# Editing a minibinder against inosine-5'-monophosphate dehydrogenase

Target, from the Bacillota enzyme: MNVERYCVSEKYTIKEVLEQFESYNNRVAIVTSSSNKVIGVVSQGDILRALSAGIGLYTPVNQVIRSSFLHLYKRDLAKAYPIFKKTLISLLPVINEDNELIDFITIGDIYEYLENGGK

Starting binder, 73 residues: MERREEIVEEVRETARWMMRFIERDQDDADRLETLIEAAEHFMRRYRALFPDPEVEEILEEFEEKLRKFAEEQ

Computed backbone of the complex, before any changes:
């Protein structure tokens, strides 16, 4: 699981999230607490809307995430594929019953799933 | 740093980030459209809420960069 590439701490500023997006050529990240709980998902669009509204670059990212996010309870590519297709997301957290991050599914994982005939 | 100076620097830095992401996403028409709309809203908001000569100078420079970018398609 490549946490460095796809996850940011809830204490990151918007600027730090943008720096990570630029560094990894990403447009979305999972936001986690110090106890590894997923508190949300943040997108480039979410950040752009915040900046347009006058929210500053040094604002903690946890102030600009939505109150709910799409997720699964196990790594199930067959279940994930329709979600990616319908909602056009690029990153889907997999969490346990305590909302701790145990995995995630990327658009690359969906591509591989389709290349393998859905297996 | 005084409150005015903080706002000026934040406007400058935000404009630079918006331009960097516009350039990064220039090959994706939908993302580019969203970025341009966000940039225009950002400029309109700061011109209305913080009419300051230095802020205006930054926004005029940013607007000119956006204009040149659009012409270089």
């Amino acid at each position: 699981m490549n946490v460095e590439r796809y996850c940011v701490s809830e204490k990151y500023t918007i600027k730090e999230v943008l720096e990570q997006f630029e560094s990894y050529n990403n447009r979305v990240a999972i936001v986690t607490s110090s106890s590894n709980k997923v508190i949300g998902v943040v997108s480039q669009g979410d950040i752009l809307r915040a900046l347009s509204a006058g929210i500053g670059l040094y604002t903690p990212v946890n102030q600009v995430i939505r109150s709910s996010f799409l997720h699964l309870y196990k790594r199930d590519l067959a279940k994930a594929y329709p979600i990616f297709k319908k909602t056009l997301i690029s990153l889907l957290p997999v969490i346990n019953e305590d909302n701790e991050l145990i995995d995630f599914i990327t658009i690359g994982d969906i591509y591989e799933y389709l290349e393998n005939g859905g297996k | 740093m005084e409150r005015r100076e903080e706002i000026v620097e934040e406007v400058r830095e935000t404009a630079r980030w918006m331009m960097r992401f516009i350039e990064r996403d220039q090959d994706d028409a939908d993302r580019l459209e969203t970025l341009i709309e966000a940039a225009e809203h950002f400029m309109r908001r700061y011109r209305a809420l913080f009419p300051d000569p230095e802020v205006e100078e930054i926004l005029e420079e940013f607007e000119e960069k956006l204009r040149k970018f659009a012409e270089e398609q």

The binder's first two helices face a target site combining hydrophobic side chains (Leu18, Phe21, Leu48, Leu51, Leu57) with charged and polar ones (Lys15, Glu22, Arg27, Gln44, Ser52). All structures and binding outcomes here are computed, not measured. Edits always change the binder, and each candidate is compared with the incumbent, the best design so far.

## Glu10→Arg, Leu35→Pro, Phe42→Leu

In helix 1, Glu10 hydrogen-bonds to the target's Leu57 backbone. In helix 2, Leu35 meets target Leu48, and Phe42 grazes target Leu51 and Ser52. These edits likely make a far looser binder. The candidate cannot be placed reliably; proline may disrupt helix 2.

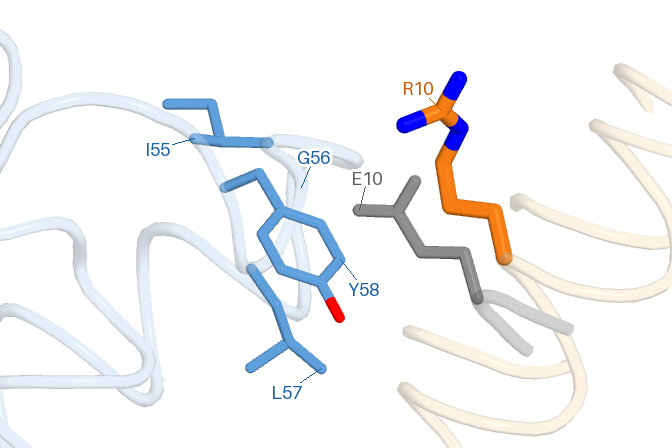
Glu10→Arg near target Gly56 and Leu57, with the old side chain gray, the new one orange and target residues blue. Only one of the repeated predictions is pictured each time, with dashes for its possible hydrogen bonds; the text follows the consensus of the predictions, so the two can differ.

## Arg24→Gly, Asp25→Ala, Phe42→Trp

Arg24 hydrogen-bonds to the target's Gln44 and backbone, Asp25 pairs with target Arg27, and Phe42 is marginal. The edits are expected to lower affinity sharply. Trp42 reaches target Ser52, but probably cannot compensate for the polar bonds that glycine and alanine give up.

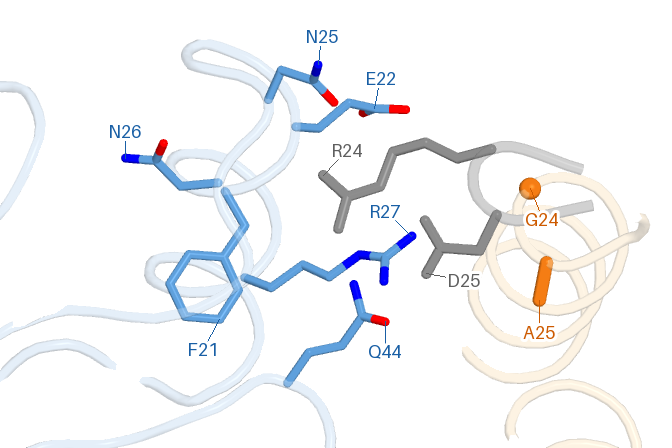
Arg24→Gly and Asp25→Ala near target Asn26, Arg27 and Gln44.

## Glu13→Ile, Arg24→Phe, Tyr46→Phe

Glu13 bonds to target Lys15 and Tyr58, Arg24 donates hydrogen bonds, and Tyr46 skims target Gly54. For this binder, the edits are predicted to hinder binding severely. No dependable placement emerges, perhaps because each edit removes a polar group.

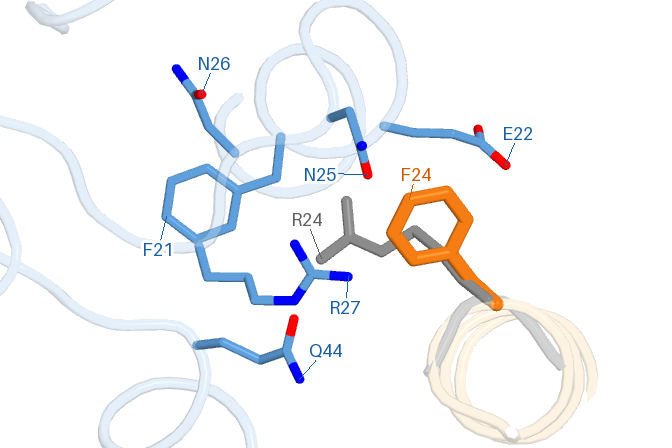
Arg24→Phe, overlaid on the incumbent's pose, near target Asn26, Arg27 and Gln44.

## Glu10→Asp, Asp25→Leu, Ala38→Leu

Glu10 reaches the target's Leu57 backbone, Asp25 its Arg27, and Ala38 makes a backbone hydrogen bond with its Ser52. Computationally, this candidate binds far less favorably. Its position is uncertain, so contacts cannot explain the loss.

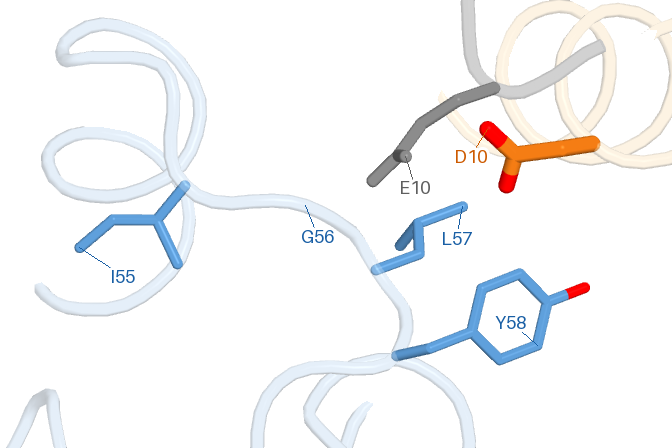
Glu10→Asp near target Gly56 and Leu57.

## Arg20→Leu, Asp25→Asn, His41→Lys

Arg20 and Asp25 form salt bridges with target Glu22 and Arg27, respectively, while His41 rests against target Ser52. The predicted verdict is strongly unfavorable. Asn25 still hydrogen-bonds to Arg27, but Leu20 and Lys41 only brush the target. Lost charge pairing is a plausible cause.

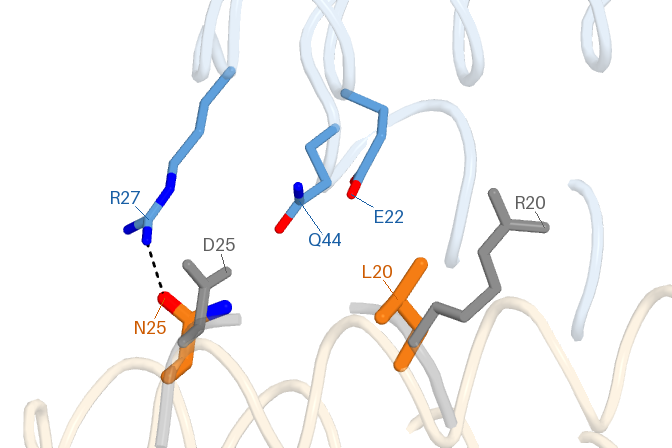
Asp25→Asn and Arg20→Leu near target Glu22, Arg27 and Gln44.

## Glu10→Thr, Glu13→Phe, Arg31→Glu

Both glutamates contact target Leu57, and Arg31 lies against the like-charged target Arg27. The edits likely loosen binding greatly. The binder shifts, Phe13 cannot form a salt bridge with target Lys15, and Glu31 finds no steady partner. A charge reversal evidently does not guarantee a new pair.

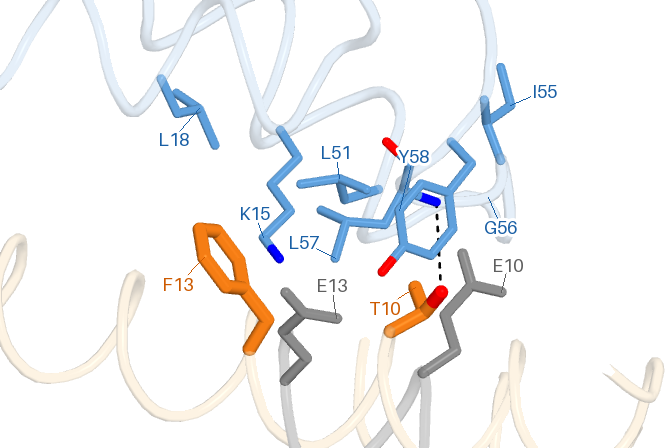
Glu13→Phe and Glu10→Thr near target Lys15, Leu18 and Leu57.

## Phe21→Leu, Asp25→Asn, Arg31→Gln

The binder's Phe21 nestles against target Leu18, Phe21 and Gln44, while Asp25 and Arg31 adjoin target Arg27. Affinity is expected to fall steeply. Asn25 and Gln31 hydrogen-bond to target Gln44, but Leu21 retains only target Leu18, suggesting that leucine underfills the ring's space.

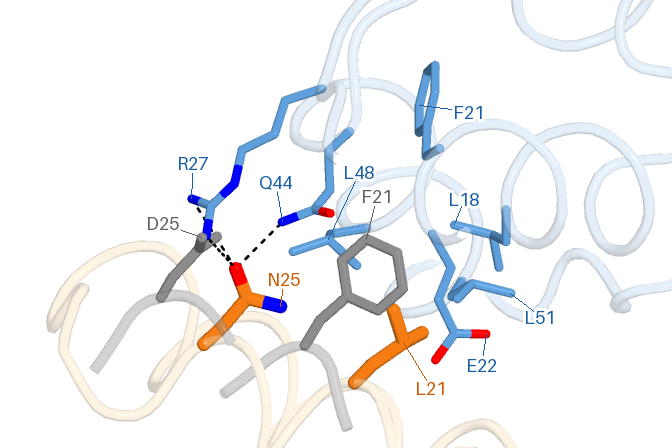
Phe21→Leu and Asp25→Asn near target Leu18, Phe21, Arg27 and Gln44.

## Met18→Leu, Phe21→Leu, Arg31→Ile

Met18 grazes target Leu51, the binder's Phe21 meets the target's Phe21, and Arg31 flanks target Arg27. These edits are predicted to hinder binding badly. All the replacements make only glancing contact. As in the previous candidate, Glu10 and Glu13 lose bonds, so the ring may help seat the whole helix.

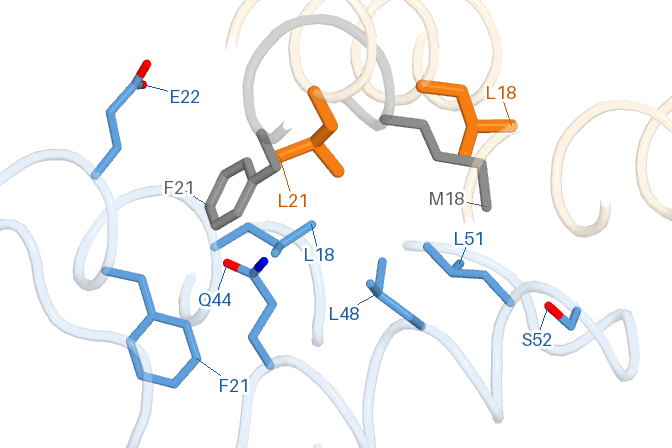
Phe21→Leu and Met18→Leu near target Leu18, Phe21, Leu48 and Leu51.

## Glu10→Ser, Glu13→Gln, Phe42→Leu

Glu10 bonds to the target's Leu57 backbone, Glu13 to its Lys15 and Tyr58, and Phe42 skims its Leu51 and Ser52. Computationally, the candidate binds much less favorably. Leu42 makes fuller contact, but the glutamates' bonds disappear, suggesting that their length and charge matter.

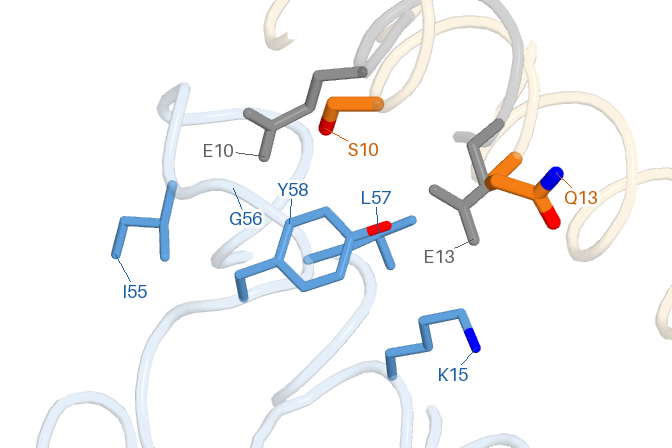
Glu13→Gln and Glu10→Ser near target Lys15, Leu57 and Tyr58.

## Arg20→Gln, Tyr46→Met

Arg20 pairs with target Glu22, and Tyr46 lightly touches target Gly54. The predicted verdict is heavily unfavorable. Gln20 hydrogen-bonds to Glu22, and Met46 still grazes Gly54. A neutral bond may be a poor substitute for the salt bridge, though losing the tyrosine could also contribute.

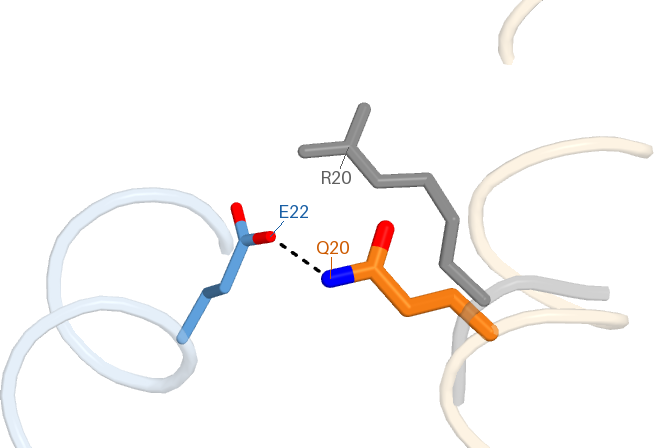
Arg20→Gln near target Glu22.

## Trp17→Phe, Arg45→Tyr

Trp17 lies against target Leu18, Glu19, Glu22 and Leu57, while Arg45 hydrogen-bonds to the target's Ala53 backbone. The pair likely makes a tighter binder and becomes the incumbent. Phe17 keeps those neighbors and adds target Lys15; Tyr45 covers target Ala53 and Gly54. The smaller ring may fit better, and tyrosine may suit the flat surface those small residues offer.

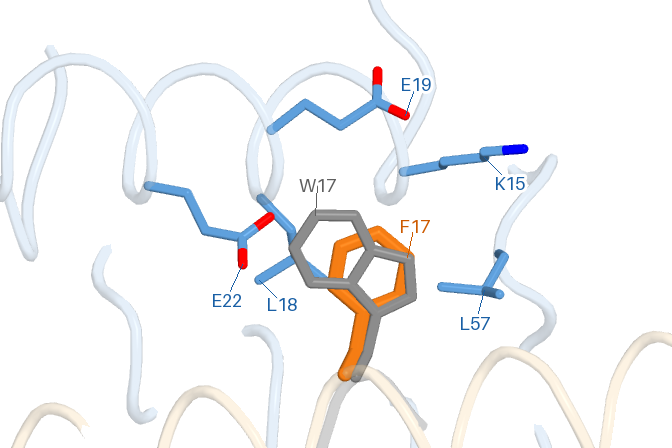
Trp17→Phe near target Lys15, Leu18, Glu19, Glu22 and Leu57.

## Met18→Phe, Ala38→Asn, His41→Arg

In this incumbent, Met18 and Ala38 touch target Leu48, and His41 hydrogen-bonds to the target's Ser52 backbone. The edits are expected to raise affinity and are carried forward. Phe18 spans target Leu48 and Leu51, while Asn38 meets target Leu48 and Arg49 and hydrogen-bonds to Ser52. This fuller packing probably outweighs the slight contact Arg41 is left with.

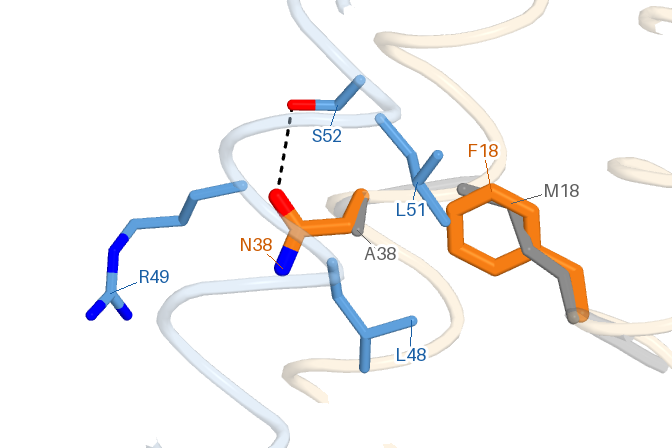
Ala38→Asn and Met18→Phe near target Leu48, Arg49, Leu51 and Ser52.

## Arg4→Lys, Asp30→Gly, Ala39→Gly

None of these positions steadily contacts the target. The edits are predicted to be roughly binding-neutral and are not kept. The replacements also stay clear of the target, which probably explains the tolerance.

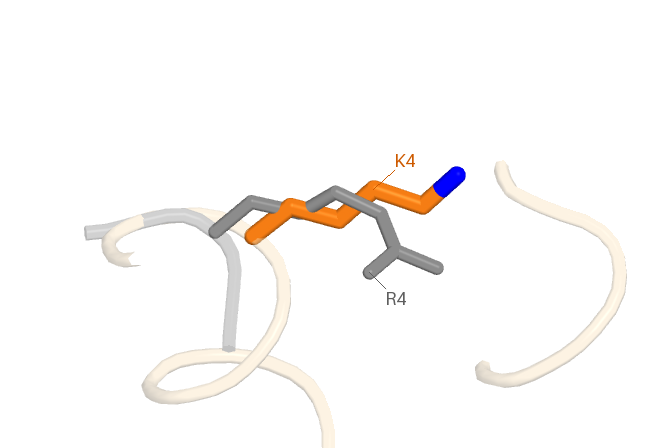
Arg4→Lys, with no target residue close enough to draw.

## Phe18→Gln, Arg41→His, Tyr45→Asn

Phe18 covers target Leu48 and Leu51, Arg41 skims target Ser52, and Tyr45 covers target Ala53 and Gly54. Computationally, this candidate binds far worse. Asn45 bonds to the target's Ser52 backbone, but Gln18 and His41 scarcely engage, and Asn38 loses Ser52. Small polar groups seem unable to replace the rings.

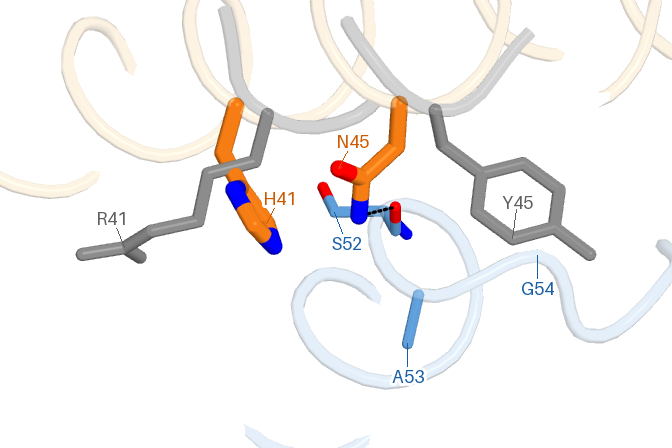
Tyr45→Asn and Arg41→His near target Ser52, Ala53 and Gly54.

## Thr34→Glu, Lys68→Glu

Neither Thr34, in helix 2, nor Lys68, in helix 3, has a steady target partner. The predicted verdict is neutral, so the incumbent stays. Glu34 gains a salt bridge with target Arg49, but competition from water can leave a peripheral charge pair worth little.

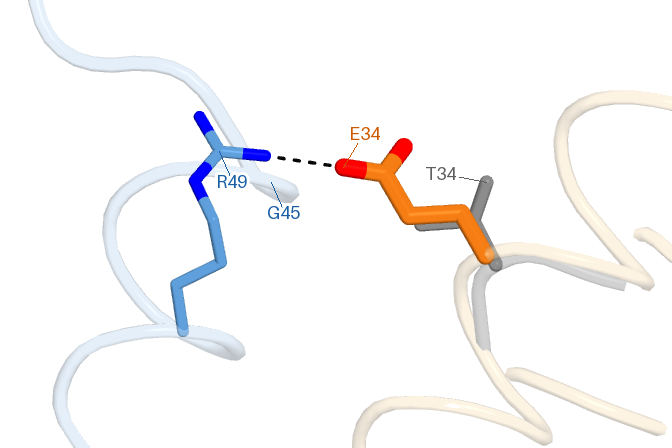
Thr34→Glu near target Gly45 and Arg49.

## Thr14→Arg, Tyr46→Phe

Thr14 sits against target Leu51, and Tyr46 now against target Gly54. The edits likely make a much looser binder. No reliable pose results. Arginine may be too large and charged beside Leu51, though the missing tyrosine hydroxyl could matter too.

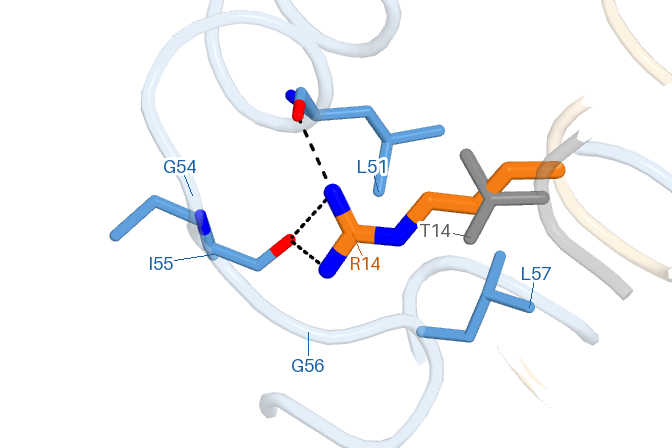
Thr14→Arg near target Leu51, Gly54 and Leu57.

## Ile7→Leu, Arg31→Val, Leu49→Lys

Only Arg31 steadily contacts the target, at its Arg27. The edits are expected to raise affinity, and the candidate becomes the incumbent. Val31 touches Arg27 without repelling it, and the binder's Asp28 gains a salt bridge there. Charge relief may help, although earlier replacements of Arg31 fared badly alongside other edits.

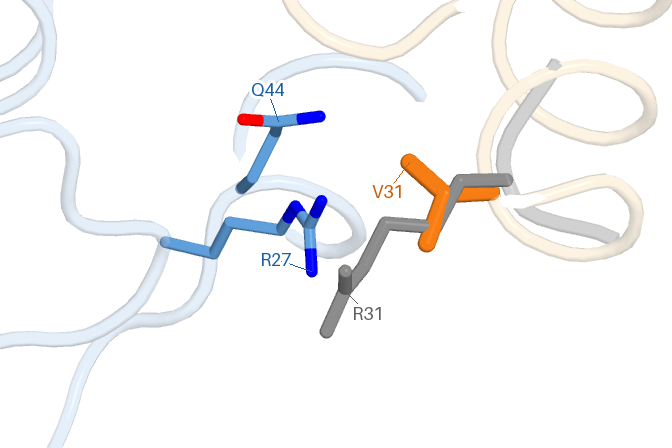
Arg31→Val near target Arg27 and Gln44.

## Leu35→Ile, Met43→Ile

Leu35 rests on target Leu48, while Met43 has no steady target contact. The pair is predicted to be about binding-neutral and is dropped. Ile35 keeps the Leu48 contact, suggesting that either aliphatic shape fits.

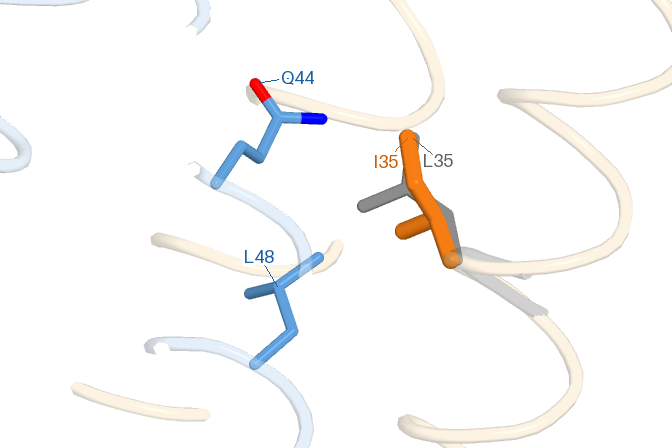
Leu35→Ile near target Gln44 and Leu48.

## Phe17→Leu, Phe42→Ala, Tyr46→Met

Phe17 contacts target Lys15, Leu18, Glu19 and Leu57, Phe42 target Ser52, and Tyr46 target Gly54. Computationally, the candidate binds much less favorably. Leu17 retains only Leu57, Ala42 grazes the target, and Met46 loses steady contact. Lost aromatic surface is the likely cost.

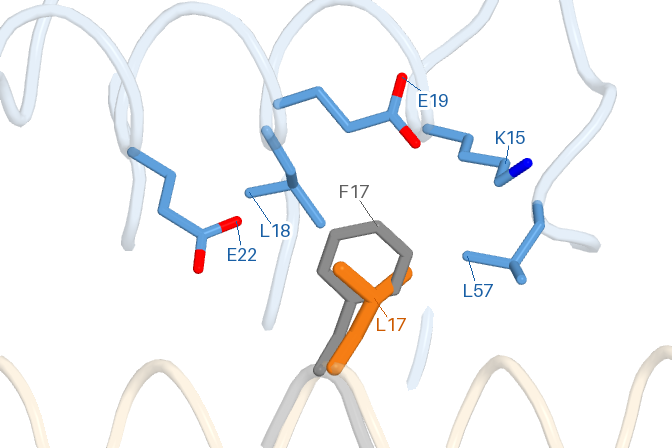
Phe17→Leu near target Lys15, Leu18, Glu19 and Leu57.

## The final design

The best design carries Ile7→Leu, Trp17→Phe, Met18→Phe, Arg31→Val, Ala38→Asn, His41→Arg, Arg45→Tyr and Leu49→Lys. Its interface is confidently modelled, and it is predicted to bind far better than the start.

Final sequence: MERREELVEEVRETARFFMRFIERDQDDADVLETLIENAERFMRYYRAKFPDPEVEEILEEFEEKLRKFAEEQ

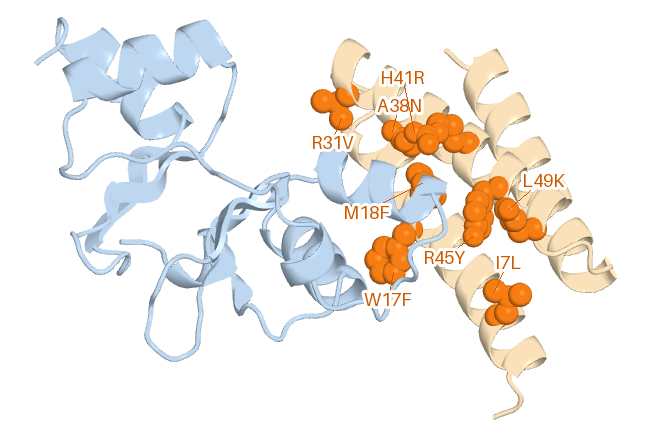
The final complex, with the target pale blue, the binder pale orange and the changed side chains as orange spheres.

## What this target wants

Because edits came in groups, individual preferences are inferred. The predictions favor phenylalanines at binder positions 17, 18 and 21, covering the target's Leu18, Phe21, Leu48, Leu51 and Leu57, with compact Thr14 beside them. On helix 2, they favor leucine or isoleucine at 35, Asn38 against target Ser52, and rings at 42, 45 and 46 along target Ser52 to Gly54.

Around this packing, they favor matched polar partners: Glu10 for the target's Leu57 backbone, Glu13 for its Lys15, Arg20 for its Glu22, Arg24 for its Gln44 and nearby backbone, and Asp25 and Asp28 for its Arg27, beside uncharged Val31.

The predictions argue against replacing these rings with nonaromatic side chains, neutralizing helix 1's salt bridges, or placing arginine at 14 or proline at 35.